# Recognition of a DjlA N-terminal domain by a helical minibinder

The target comes from a gammaproteobacterial protein containing a co-chaperone DjlA N-terminal domain.

Target sequence: MLTKISSFFQNLADDLTDNNTKKNSDEVTIELACAVLLCEVMRADGHFDQQEQAKLAVLLVEQFHLNEEEVKQIIDQALIQSEQATDFYRYTSKINKHFSIEQRISIVKQLWNMAYADGELASIEEHVIRKIGDLLQLRHAEYIQTKPRK

The binder is a helical protein of 94 residues, starting from this sequence: SRRLLRDLRILRRLQRILRQILRYYRELMRLFRQLQRQGSQQAQQEHQRVDRVLDRLLFHHRKLMRRYRQAMRRIRREARPYTPQEVQQFARQV

Structure prediction before any mutation:
Amino acid sequence: MLTKISSFFQNLADDLTDNNTKKNSDEVTIELACAVLLCEVMRADGHFDQQEQAKLAVLLVEQFHLNEEEVKQIIDQALIQSEQATDFYRYTSKINKHFSIEQRISIVKQLWNMAYADGELASIEEHVIRKIGDLLQLRHAEYIQTKPRK
Amino acid sequence: SRRLLRDLRILRRLQRILRQILRYYRELMRLFRQLQRQGSQQAQQEHQRVDRVLDRLLFHHRKLMRRYRQAMRRIRREARPYTPQEVQQFARQV
Repeated sequence: MLTKISSFFQNLADDLTDNNTKKNSDEVTIELACAVLLCEVMRADGHFDQQEQAKLAVLLVEQFHLNEEEVKQIIDQALIQSEQATDFYRYTSKINKHFSIEQRISIVKQLWNMAYADGELASIEEHVIRKIGDLLQLRHAEYIQTKPRK
Repeated sequence: SRRLLRDLRILRRLQRILRQILRYYRELMRLFRQLQRQGSQQAQQEHQRVDRVLDRLLFHHRKLMRRYRQAMRRIRREARPYTPQEVQQFARQV
């Protein structure tokens, strides 16, 4: 299996090299960082519609007490950043600097709630959330506590 | 129609690759969870190896999804002078 996947990657590299766009933005707000991570989970299965954007807006209002104009601007920016981003580190590092462990656990709980909104959890969504949990420096027990009860 | 056919071929290829990535995701996530339940040192080493492959799949999936969305936007523009039947006929050629 892993050997076959390695051959798969080699064929991809021949075809896909060099989207070397590095957007160096040193200033990412906490609201934007959270919105980007939520966008990454919601878009992981390839679909992101108006209903999902409205749910993202509700979560941002609840988390950050934003007005409608602020929420719209943050979501528009998060979609742009999600389209350009190569990794999650820029966003998780901002959250780590400013959020407590309890707040970081709460973020991962929100990611799970978003992923289960359709009733099904895709394997790629599960992997993305685990990755974000690792980057948010959750211990294994803390990460497990974020998962919805069966 | 030359541009439309080219972009439909690109979209078809991207769809095939994305489906294969998602198949590997399902297989590797099952293995990842199985190895996580085993406590041996050998299982832990293999768990880390599987995790690195999952990370590489994620990297490529995100890149391909960007290209997929870009191709879809071009196709929507290029398909405007054609009926849905004509676009469907072009798609069958690829």

The site has three parts. The target's N-terminal helix offers a hydrophobic strip around I5, F8, F9 and L12. A helical stretch from S123 to K131 mixes nonpolar, polar and charged groups, and an acidic flank carries E40 and E83. The binder meets these surfaces with its first two helices.

All structures and binding effects here are computed predictions, not experimental measurements. Each mutant is built on the current lead, the best design so far, and compared with it.

## D51W and H60R

D51W with H60R in the binder is expected to lower affinity sharply. On helix 2, D51 forms a salt bridge with target K131, and H60 rests against target F9 and L12. The mutant has no reliable pose, but removing a charge pair and bringing arginine to a hydrophobic strip could both be costly.

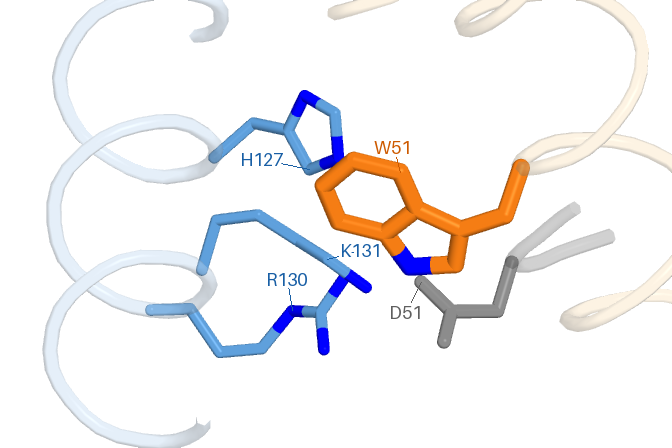
D51W overlaid on the earlier pose near target H127, R130 and K131, with the old side chain gray, the new one orange and target residues blue. Each close-up shows one of several predicted models, with close polar atoms joined by dashes; the text counts only contacts that most of the models share.

## L57I

Relative to the current lead, L57I is predicted to bind worse. L57, on helix 2, touches target F9. Isoleucine is similarly hydrophobic but branches nearer the backbone, so shape may matter here, although the mutant's placement is uncertain.

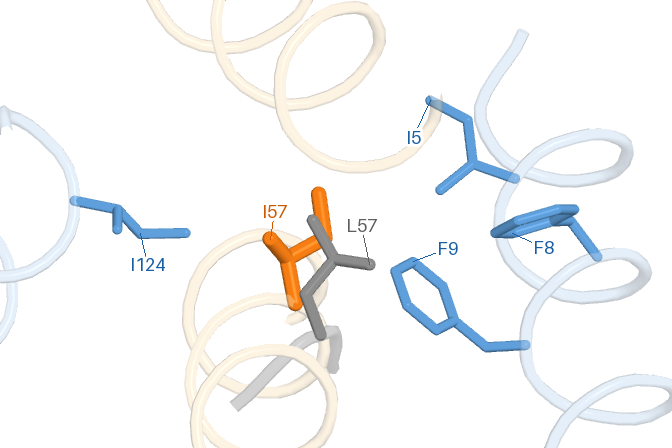
L57I with target I5, F8, F9 and I124.

## Q20M and L28Y

For the Q20M and L28Y mutant, predicted binding strength shrinks greatly. On helix 1, Q20 lies against target F8, and L28 against target M1 and I5. Tyrosine may crowd the end of the strip, but no dependable pose emerges, and neither change is tested alone.

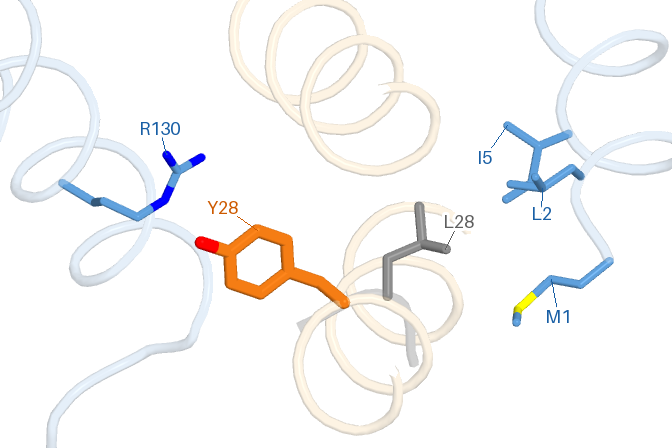
L28Y overlaid on the earlier pose, with target M1, L2, I5 and R130.

## Y25I and H61Y

Y25I with H61Y is expected to lower affinity. Y25, on helix 1, covers target S123, I124 and H127 and hydrogen bonds to that histidine. H61, on helix 2, also meets target I124. The new contacts are unresolved, but an isoleucine side chain cannot hydrogen bond, which may contribute.

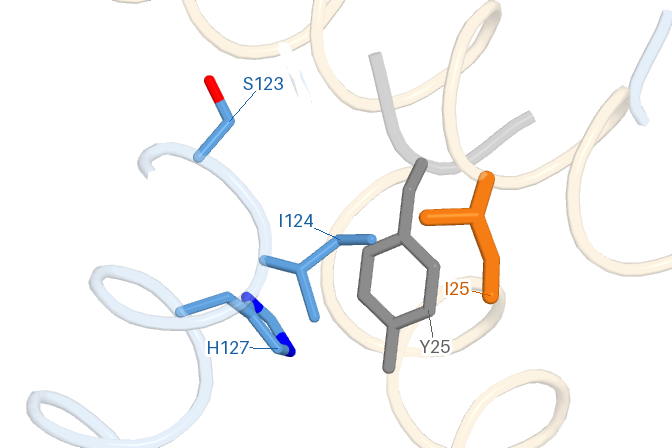
Y25I with target S123, I124 and H127.

## I17A and L58M

Relative to the current lead, still the starting design, I17A with L58M is predicted to bind worse. Binder I17 touches target F8 and L12, while binder L58 nestles among target F88, I124, H127 and V128. Alanine offers less surface and methionine is more flexible, so either could loosen the fit, though the mutant cannot be placed reliably.

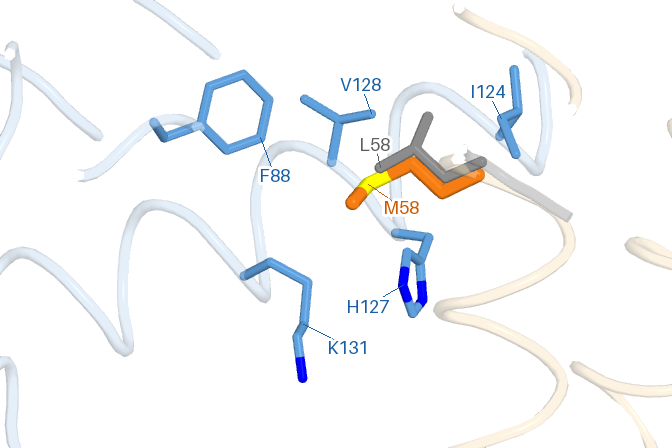
L58M with target F88, I124, H127, V128 and K131.

## E27I and H61Y

For the E27I and H61Y mutant, predicted binding strength grows. Binder position 27, on helix 1, touches target M1 before and after. Y61 keeps the contact with target I124 and also reaches target A44, packing against it and hydrogen bonding to its backbone. That longer reach plausibly outweighs the lost salt bridge from binder D51 to target K131, but E27I may contribute too. Both changes are carried forward.

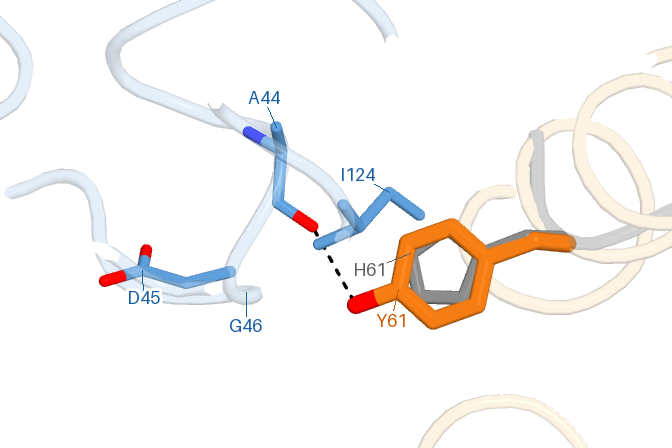
H61Y with target A44, D45, G46 and I124.

## H60Y

H60Y in the binder is expected to leave affinity about the same. The larger ring retains target F9 and L12 and adds L16, while binder R67 loses a hydrogen bond to the backbone of target T17. These effects may cancel, and the current lead stands.

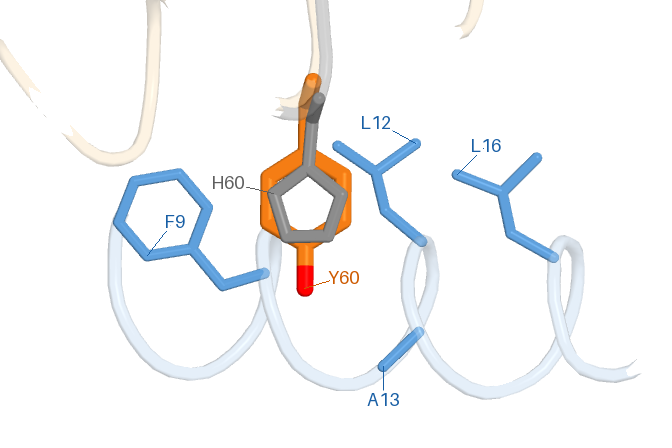
H60Y with target F9, L12, A13 and L16.

## Y25N and H60Y

Relative to the current lead, Y25N with H60Y is predicted to bind far better. N25 preserves the hydrogen bond to target H127 and adds bonds to the side chain and backbone of target S123. Y60 again spans target F9, L12 and L16. Nearby, target H127 trades a hydrogen bond with binder D55 for one with the backbone of binder L54.

Since H60Y alone makes little difference, the gain points to N25, by itself or in concert with Y60. Its short amide seems well matched to these polar groups. Both changes are kept.

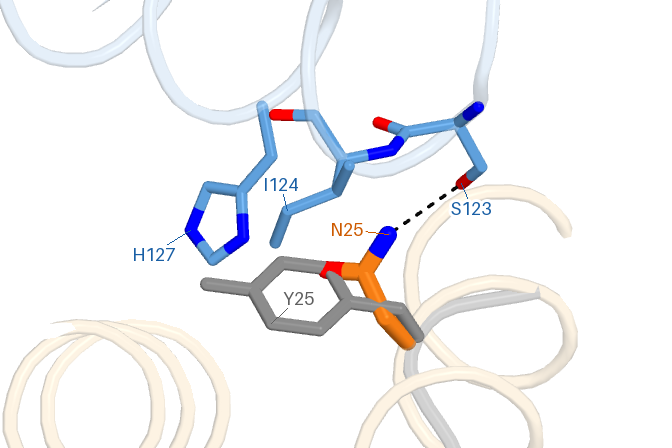
Y25N with target S123, I124 and H127.

## L58Q and K63Q

For the L58Q and K63Q mutant, modelled binding strength shrinks sharply. On helix 2, L58 now lies against target H127 and K131, and K63 against target L16 and D18. Losing a nonpolar contact or a positive charge near aspartate could hurt, but there is no trustworthy pose to decide between them.

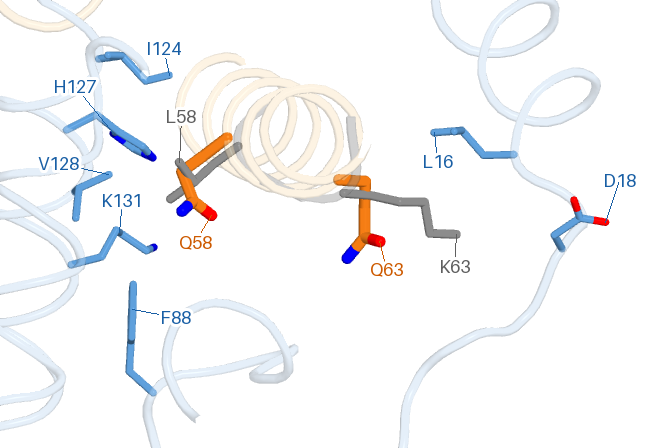
L58Q and K63Q with target L16, D18, F88, I124, H127, V128 and K131.

## L5R

L5R in the binder is expected to leave affinity essentially intact. Neither side chain, early in helix 1, makes lasting contact with the target. Binder K63 loses touch with target L16 at no apparent cost. The change is not kept.

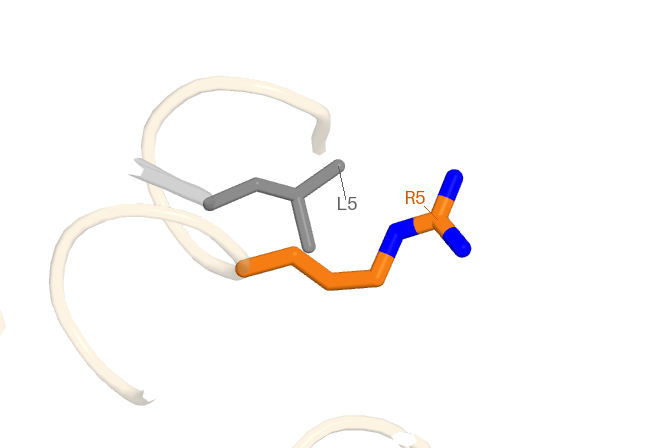
L5R, with no target residue close enough to be drawn.

## R49Q

Relative to the current lead, R49Q is predicted to bind better. On helix 2, arginine leans on target L2, whereas glutamine only grazes it. Binder I21 gains contact with target F9, and binder K63 loses target L16. Removing a long, charged side chain may let the hydrophobic strip settle, although the local contacts alone do not explain the gain. This mutant becomes the current lead.

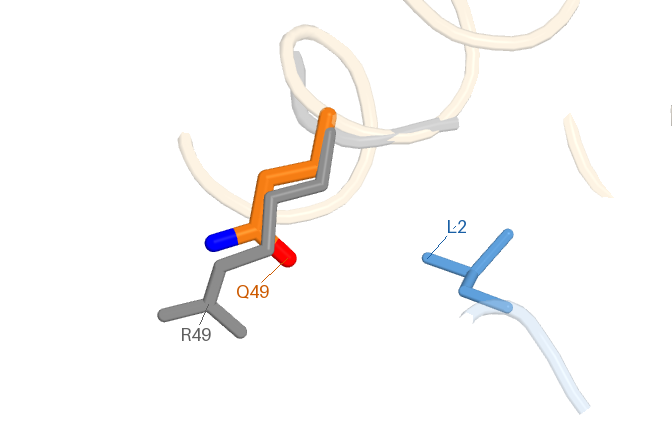
R49Q with target L2.

## L28R and D55T

For the L28R and D55T mutant, computed binding strength falls steeply. Binder L28 touches target I5, and binder D55 forms salt bridges with target R130 and K131. The new pose is uncertain, but both changes look unfavorable: one puts charge at a hydrophobic contact, and the other removes the acid from a pair of basic partners.

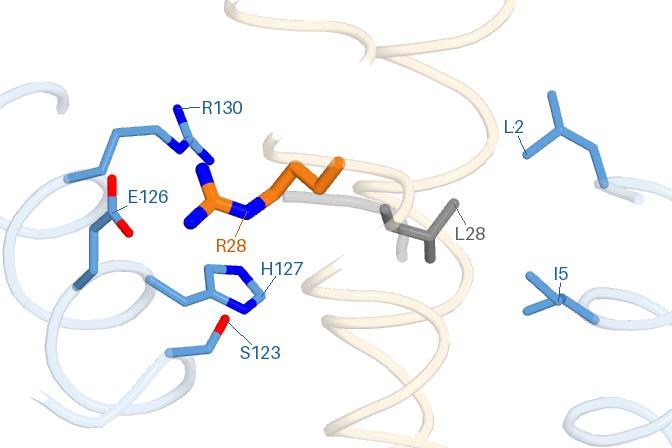
L28R overlaid on the earlier pose, with target L2, I5, S123, E126, H127 and R130.

## N25F and L28A

N25F with L28A in the binder is expected to lower affinity greatly. F25 covers target S123, I124 and H127 but makes none of asparagine's hydrogen bonds, and A28 no longer holds target I5. Binder Q36 also loses target H140. Any of these losses may matter, and regained polar contacts from binder D51 and D55 apparently do not compensate.

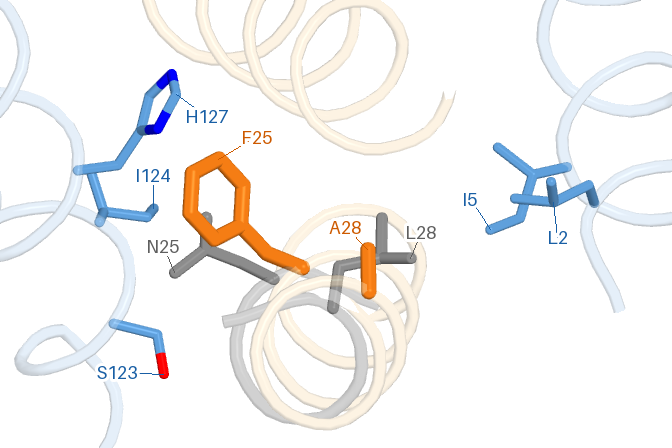
N25F and L28A with target L2, I5, S123, I124 and H127.

## Y24N

Relative to the current lead, Y24N is predicted to bind worse. The ring of Y24, on helix 1, lies across target I5 and F8, while asparagine finds no stable partner on the target. Binder I21 also loses target F9. A small amide appears poorly suited to this hydrophobic surface.

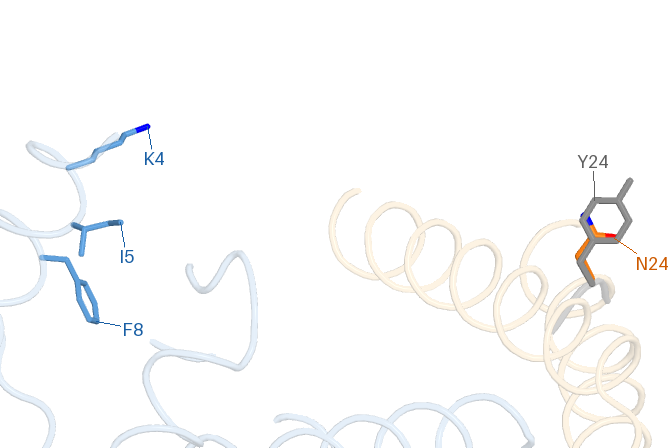
Y24N with target K4, I5 and F8.

## N25Q and Q49L

For the N25Q and Q49L mutant, predicted binding strength shrinks greatly. Q25 still hydrogen bonds to target S123 and adds the backbone of target I124, but loses the bond to target H127. L49 presses on target L2, while binder V50 loses that contact and binder I21 loses target F9. The extra methylene at position 25 may misplace the amide, though the two changes cannot be separated.

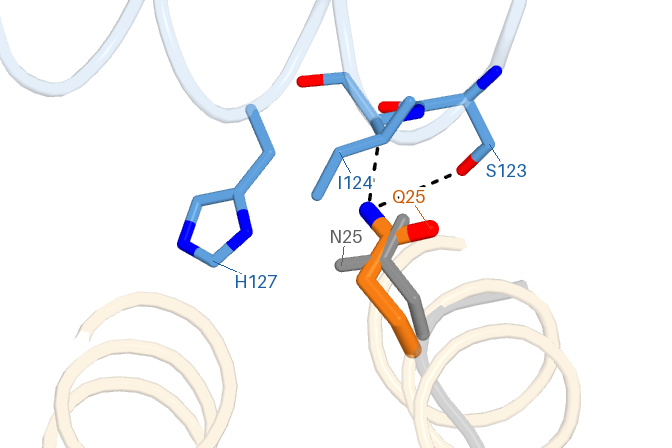
N25Q with target S123, I124 and H127.

## Y25N, E27I, R49Q, H60Y and H61Y together

The best design carries these five changes and is predicted to bind far better than the start, with a confidently modelled interface.

Final sequence: SRRLLRDLRILRRLQRILRQILRYNRILMRLFRQLQRQGSQQAQQEHQQVDRVLDRLLFYYRKLMRRYRQAMRRIRREARPYTPQEVQQFARQV

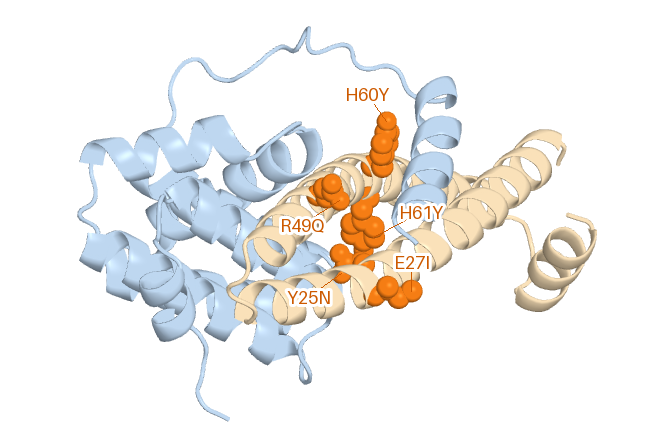
The final complex, with the target pale blue, the binder pale orange and side chains that differ from the start as orange spheres.

## What this target wants from a binder

Along the target's N-terminal strip, the predictions favor aliphatic and aromatic side chains: binder I17, I21, Y24, L28, L57 and Y60. Single changes support the ring at 24 and leucine's shape at 57. At the edge, position 49 is predicted to do better as glutamine than as arginine.

Opposite target S123 and H127, the predictions favor asparagine at binder position 25, which hydrogen bonds to both. Tyrosine at 61 bridges target I124 and A44, though its benefit is not separated from that of E27I. Charges complete the modelled interface: binder D51 and D55 face target R130 and K131, while binder R13, R33, R62, R69 and R73 meet target acids.

The predictions argue against trimming binder Y24 or moving the branch of L57. On the weaker evidence of paired changes, they also discourage replacing binder L28 or L58, removing the acids at 51 and 55, or giving position 25 a side chain that forfeits the hydrogen bond to target H127.